Interviewer: A lysine in a loop of our target, the DUF2267 domain-containing protein from Arcobacter arenosus, meets both an acidic side chain and the backbone of an antibody Fv.

The target is: MPVPPEYRVAQQVFESFMKDAAIECNVQTTHMVYNIVVGVFHTFRRRLAFKEAIEFAYVLPPLILALFIAEWDVEEKQVPFKDREEMTKEVKSVRHEHNFSPDTAIINVATALRKHVNIRDFDNYLSKLSKEAQDYWNTK

The starting Fv is: VH: EVQLVESGGGLVQPGGSLRLSCAASGFSINDLSIHWVRKAPGKGLEWVARIFAGGGTTRYADSVKGRFTISADTSKNTAYLQMNSLRAEDTAVYYCSRDLDLAHAALGYWGQGTLVTVSS VL: DIQMTQSPSSLSASVGDRVTITCRASQDIGYFLAWYQEKPGKAPKLLIYSADDLQSGVPSRFSGSRSGTDFTLTISSLQPEDFATYYCQQLSSPPYTFGQGTKVEIK

Designer: That is target Lys82. Antibody residues carry a heavy or light label, unlabelled ones are the target's, and numbering is sequential along each chain. However believable, these structures and binding effects are computed, not measured.

Interviewer: What comes of swapping heavy Ser33 to Ala, heavy Gly54 to Asp, heavy Leu102 to His and light Gly30 to Asn?

Designer: Together they are predicted to be beneficial, and all carry forward. Heavy Asp54 gains a salt bridge to Lys89, and light Asn30 a hydrogen bond to Gln78. Heavy His102 keeps leucine's contacts, while heavy Ala33 loses a hydrogen bond to Glu86. The gains may outweigh the losses, but no swap is isolated.

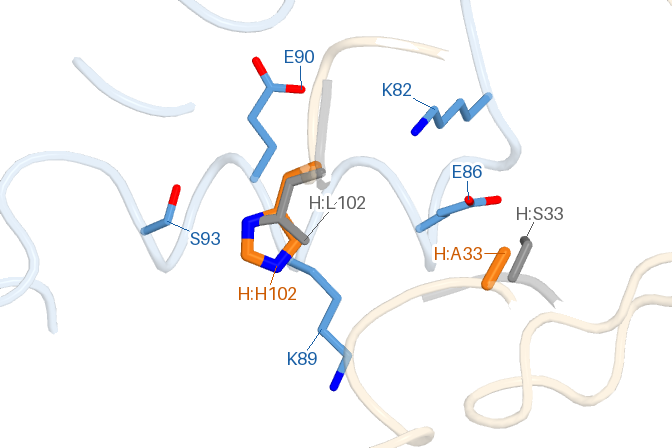
Heavy Leu102 to His and heavy Ser33 to Ala, old side chains gray and new orange, with target Lys82, Glu86, Lys89 and Glu90 in blue. Dashes in these pictures mark polar contacts in a single prediction; the text goes by what most predictions agree on, which may be fewer bonds.

Interviewer: From there, heavy Phe52 to Lys with light Ser50 to Gln?

Designer: That is expected to hurt badly, and no reliable pose emerges. Heavy Phe52 lies against Glu85, Glu86 and Lys89, whereas light Ser50 only grazes Lys77, so the lost ring is the likelier cause.

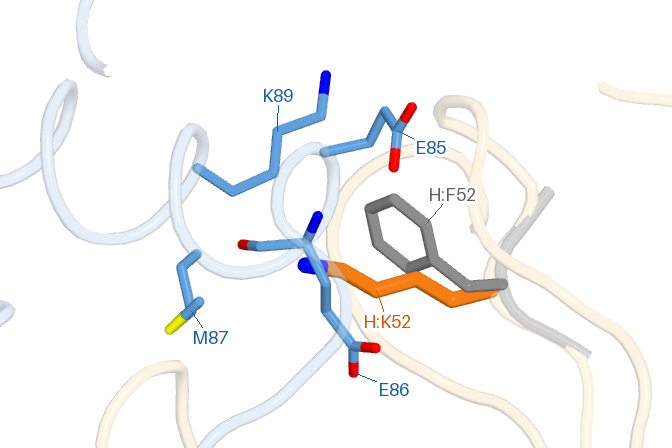
Heavy Phe52 to Lys, overlaid on the earlier pose, with target Glu85, Glu86 and Lys89.

Interviewer: And heavy Asp99 to Glu, heavy His102 to Glu, heavy His104 to Thr and light Phe32 to Ala?

Designer: This variant is predicted to be harmful. Both glutamates preserve the old contacts, but light Ala32 holds only Pro80, and heavy positions 103 and 104 let go of Val79. Uncovering that hydrophobic patch may be the cost.

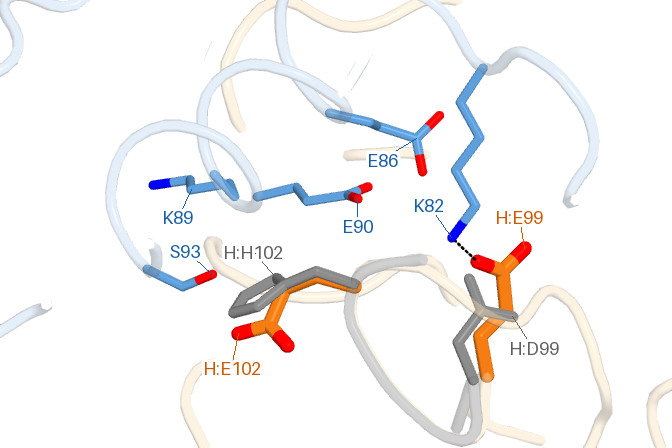
Heavy His102 to Glu and heavy Asp99 to Glu, with target Lys82, Glu86, Lys89 and Glu90.

Interviewer: Light Phe32 to Asp alone?

Designer: It is predicted to be severely damaging, leaving the docking uncertain. Phenylalanine covers Gln78, Val79 and Pro80, a largely nonpolar stretch that probably suits a short, charged side chain poorly.

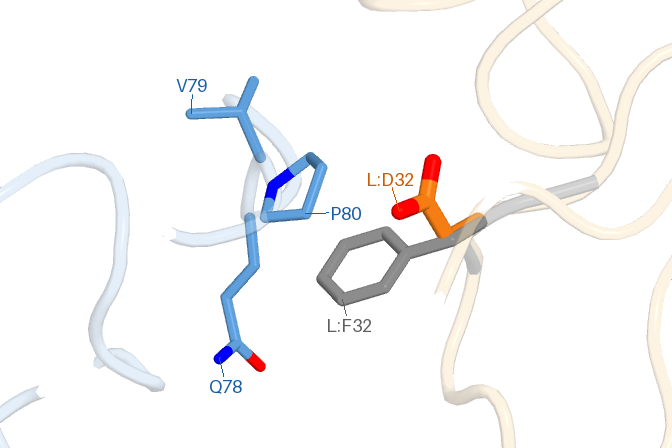
Light Phe32 to Asp, overlaid on the earlier pose, with target Gln78, Val79 and Pro80.

Interviewer: What about heavy Leu32 to Tyr and heavy Leu100 to Met?

Designer: The pair is expected to help, and joins the best design so far. Neither position steadily touches the target, before or after. Heavy His104 gains a backbone hydrogen bond to Lys82, suggesting an indirect effect on loop shape.

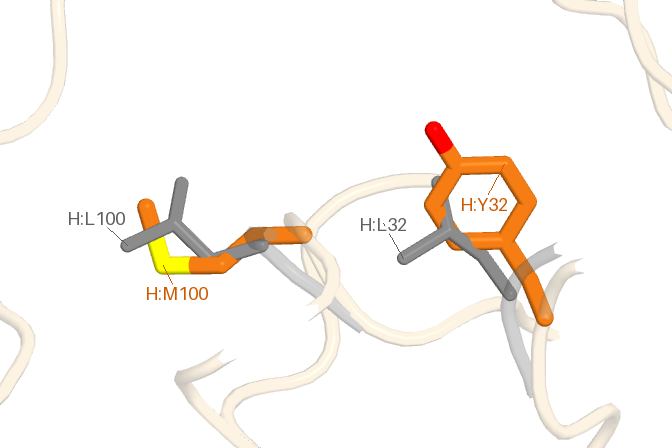
Heavy Leu32 to Tyr and heavy Leu100 to Met, with no target residue close enough to draw.

Interviewer: Light Phe32 to Ser?

Designer: This is predicted to be strongly deleterious, with no dependable pose. Serine is uncharged, so losing the ring over Val79 and Pro80 seems costly in itself.

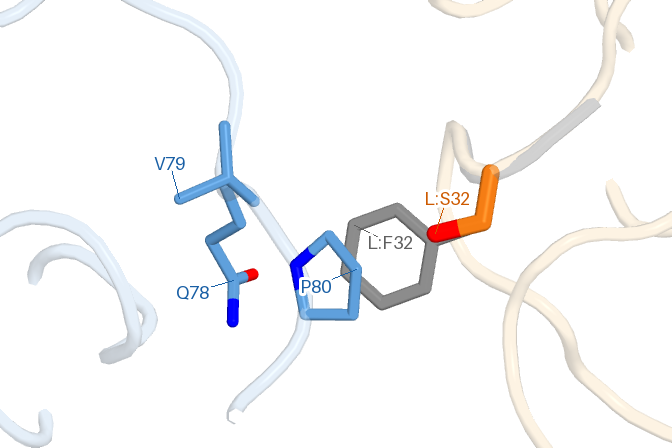
Light Phe32 to Ser, overlaid on the earlier pose, with target Gln78, Val79 and Pro80.

Interviewer: Heavy Asp54 to Arg, light Tyr31 to Gln, light Asp53 to Gln and light Leu91 to Phe?

Designer: They are expected to hurt greatly, and the Fv cannot be placed reliably. Acidic partners for Lys89 and Lys77 disappear, as does a ring against Lys77. The arginine may also repel Lys89.

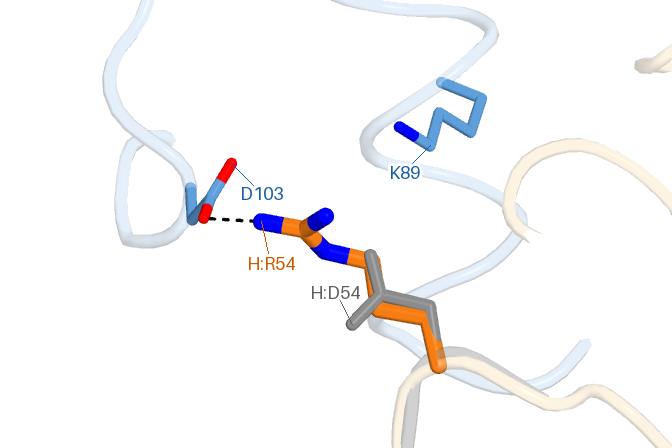
Heavy Asp54 to Arg, with target Lys89 and Asp103.

Interviewer: How does light Pro94 to Tyr fare?

Designer: It is predicted to be advantageous, and stays. Neither residue makes lasting target contact, but heavy Arg50 regains a salt bridge to Asp83, and heavy Asp101 a backbone hydrogen bond to Lys82. The benefit is presumably indirect.

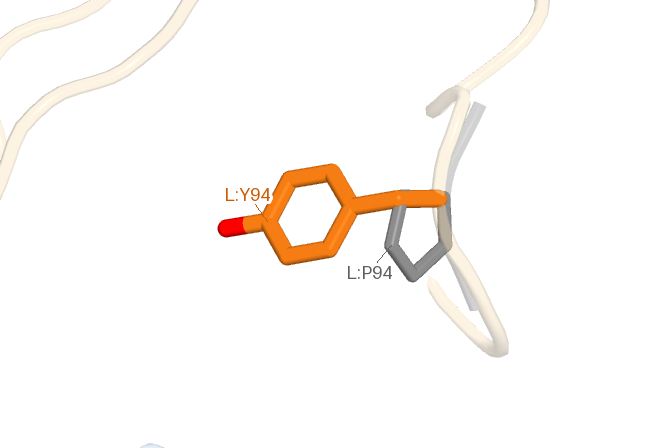
Light Pro94 to Tyr, with no target residue close enough to draw.

Interviewer: Heavy His102 to Phe, heavy Ala103 to Gly, light Asn30 to Arg and light Asp52 to Ala?

Designer: The set is predicted to be very harmful, and yields no trustworthy pose. It replaces side chains that touch Val79, hydrogen-bond to Gln78 and pair with Lys77, so several losses could contribute.

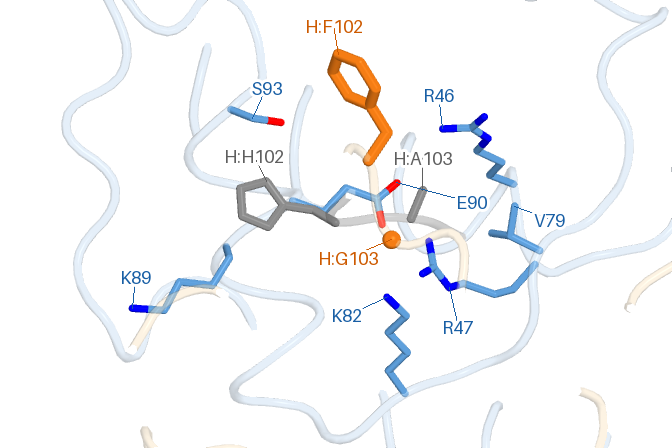
Heavy His102 to Phe and heavy Ala103 to Gly, overlaid on the earlier pose, with target Val79, Lys82, Lys89 and Glu90.

Interviewer: Light Tyr31 to Phe?

Designer: That swap is predicted to be neutral, and is not kept. Either ring rests against Lys77, so the hydroxyl appears dispensable.

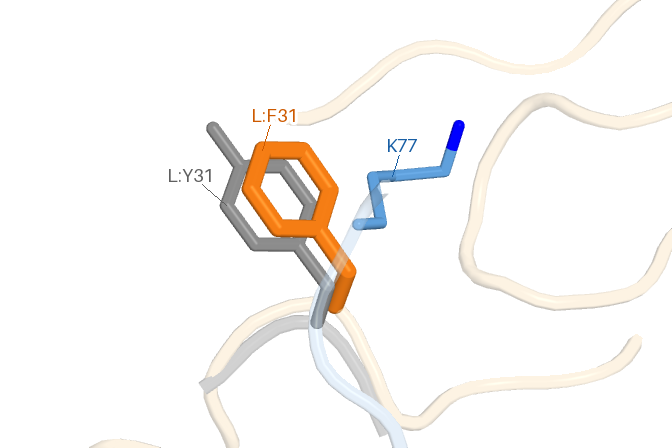
Light Tyr31 to Phe, with target Lys77.

Interviewer: And heavy Thr57 to Tyr with heavy His102 to Asp?

Designer: They are predicted to be highly damaging, with the pose left unresolved. Heavy Thr57 hydrogen-bonds to Asp83 and nestles against it, a fit that bulky tyrosine probably cannot copy. Heavy Asp102 would also bring negative charge near Glu90.

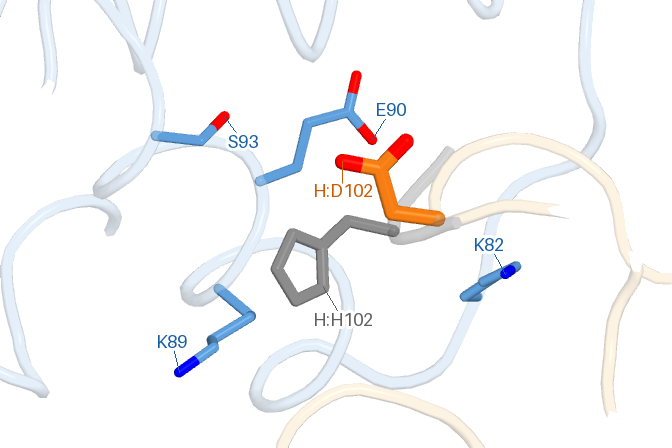
Heavy His102 to Asp, with target Lys82, Lys89 and Glu90.

Interviewer: Heavy Asp31 to Val and heavy Gly55 to Lys?

Designer: This variant is expected to hurt substantially. Heavy Lys55 reaches Glu85 and forms a salt bridge with Asp103, but heavy Val31 gives up the bridge to Lys89, and heavy Thr57 loses contacts with Asp83. The new pairing apparently cannot compensate.

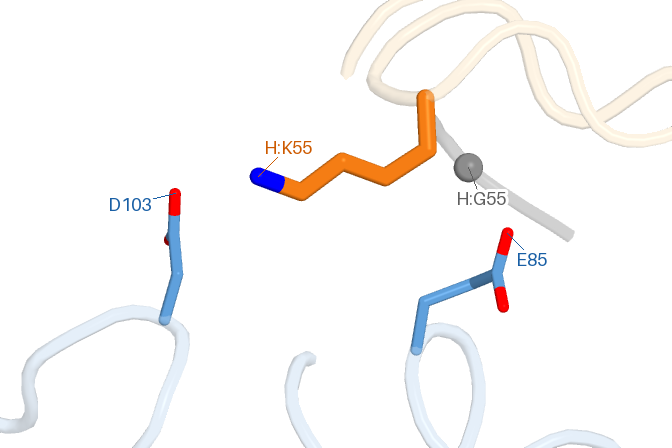
Heavy Gly55 to Lys, with target Glu85 and Asp103.

Interviewer: What of light Phe32 to Trp with light Leu91 to Asn?

Designer: The combination is predicted to be severely deleterious. Tryptophan covers the same residues, and light position 91 still just brushes Pro80. However, hydrogen bonds from light Asn30 to Gln78 and heavy Thr57 to Asp83 vanish. Either swap might be shifting the fit.

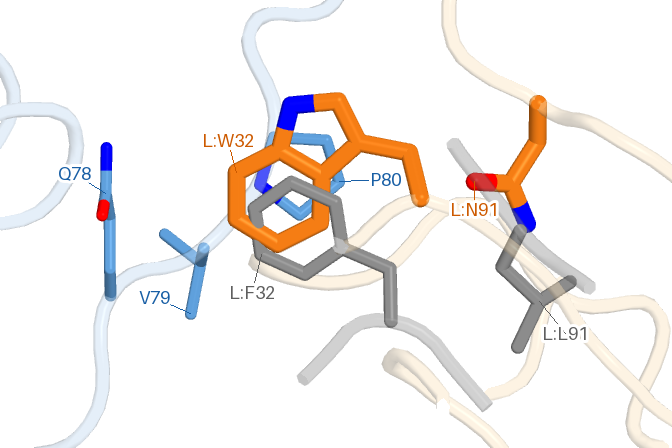
Light Phe32 to Trp and light Leu91 to Asn, with target Gln78, Val79 and Pro80.

Interviewer: Heavy Asp54 to Gly, heavy His102 to Tyr, heavy Ala103 to Asp and light Tyr31 to Phe?

Designer: These are predicted to be very harmful, without a credible pose. The light swap alone makes little difference, which points toward the heavy ones: a lost bridge to Lys89, a larger ring near Glu90, or a charge against Val79.

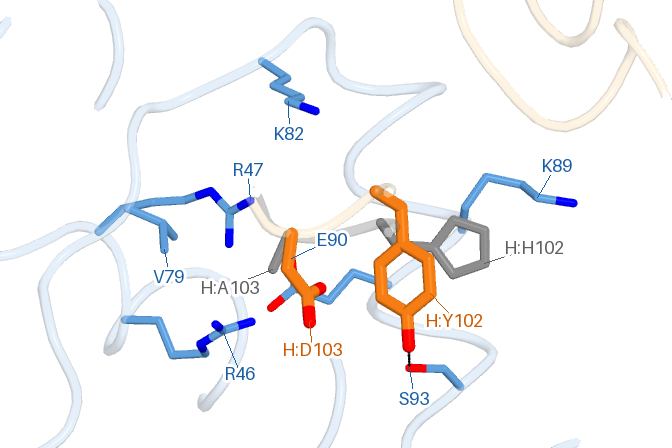
Heavy His102 to Tyr and heavy Ala103 to Asp, with target Val79, Lys82, Lys89 and Glu90.

Interviewer: Heavy Asp99 to Gln?

Designer: It is expected to hurt. Glutamine removes a negative charge near Glu86 but also the salt bridge to Lys82, which seems to matter more.

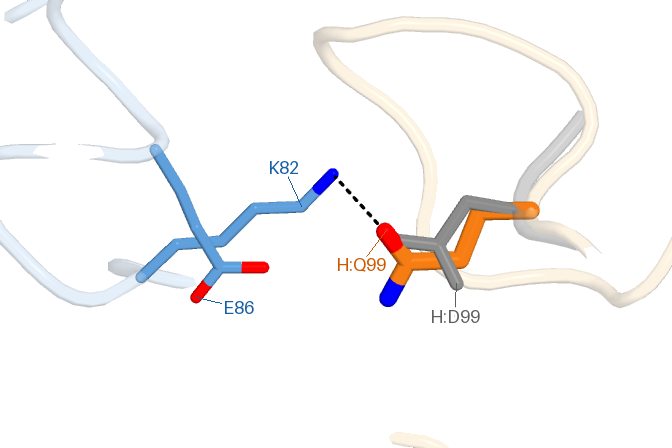
Heavy Asp99 to Gln, with target Lys82 and Glu86.

Interviewer: Heavy Asp31 to Ala, heavy Ala105 to Gly, light Asp52 to Pro and light Asp53 to Arg?

Designer: That is predicted to be greatly damaging, and no convincing complex results. Lys89 loses an acidic partner and Lys77 loses both, probably a bigger change than trimming heavy Ala105, which only skims Pro80 and Lys82.

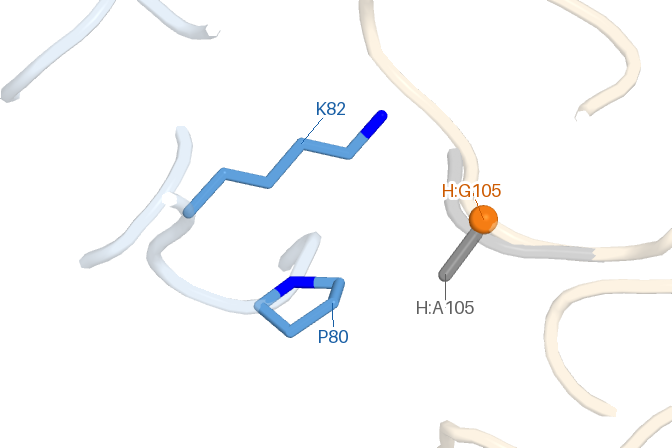
Heavy Ala105 to Gly, overlaid on the earlier pose, with target Pro80 and Lys82.

Interviewer: Heavy Gly55 to Glu?

Designer: The swap is predicted to be deleterious. Where glycine hardly meets Glu85, glutamate presses a like charge against it. Heavy Thr57 also stops packing against Asp83, as in the heavy Lys55 variant, so bulk may matter alongside charge.

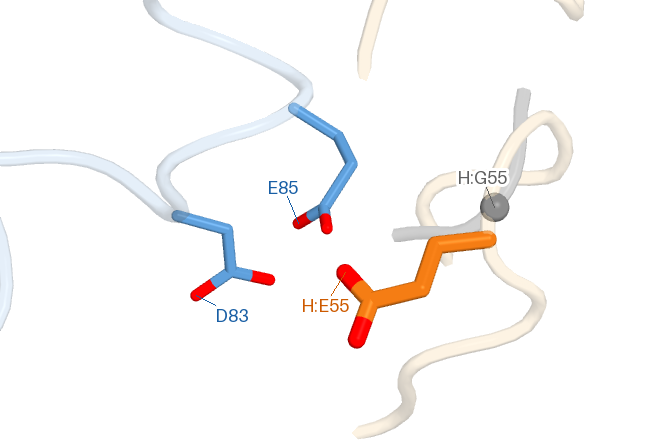
Heavy Gly55 to Glu, with target Asp83 and Glu85.

Interviewer: Which design is best overall?

Designer: The one combining heavy Tyr32, Ala33, Asp54, Met100 and His102 with light Asn30 and Tyr94. Together these swaps are predicted to be strongly beneficial over the start, with a confidently modelled interface.

Its sequence is: VH: EVQLVESGGGLVQPGGSLRLSCAASGFSINDYAIHWVRKAPGKGLEWVARIFADGGTTRYADSVKGRFTISADTSKNTAYLQMNSLRAEDTAVYYCSRDMDHAHAALGYWGQGTLVTVSS VL: DIQMTQSPSSLSASVGDRVTITCRASQDINYFLAWYQEKPGKAPKLLIYSADDLQSGVPSRFSGSRSGTDFTLTISSLQPEDFATYYCQQLSSYPYTFGQGTKVEIK

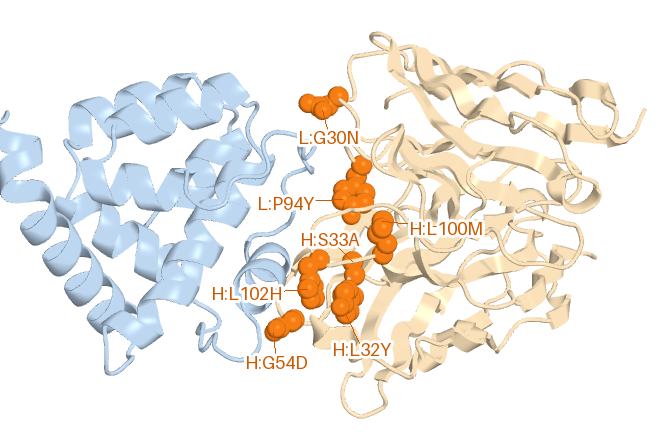
The whole final complex, target pale blue and binder pale orange, with side chains that differ from the start as orange spheres.

Interviewer: So what does this target want?

Designer: The predictions favor acids facing its lysines: heavy Asp99 at Lys82, heavy Asp31 and heavy Asp54 at Lys89, and light Asp52 and light Asp53 at Lys77. Only the first is tested alone. They favor rings as well: light Phe32 over Gln78, Val79 and Pro80, heavy Phe52 and heavy His102 against the helix bearing Lys89, and tyrosine or phenylalanine at light position 31. Asp83 takes a hydrogen-bonding threonine at heavy position 57 and an arginine at heavy position 50. They argue against removing those acids, shrinking light Phe32, putting charge beside Val79, or replacing heavy Gly55 with a long, charged side chain.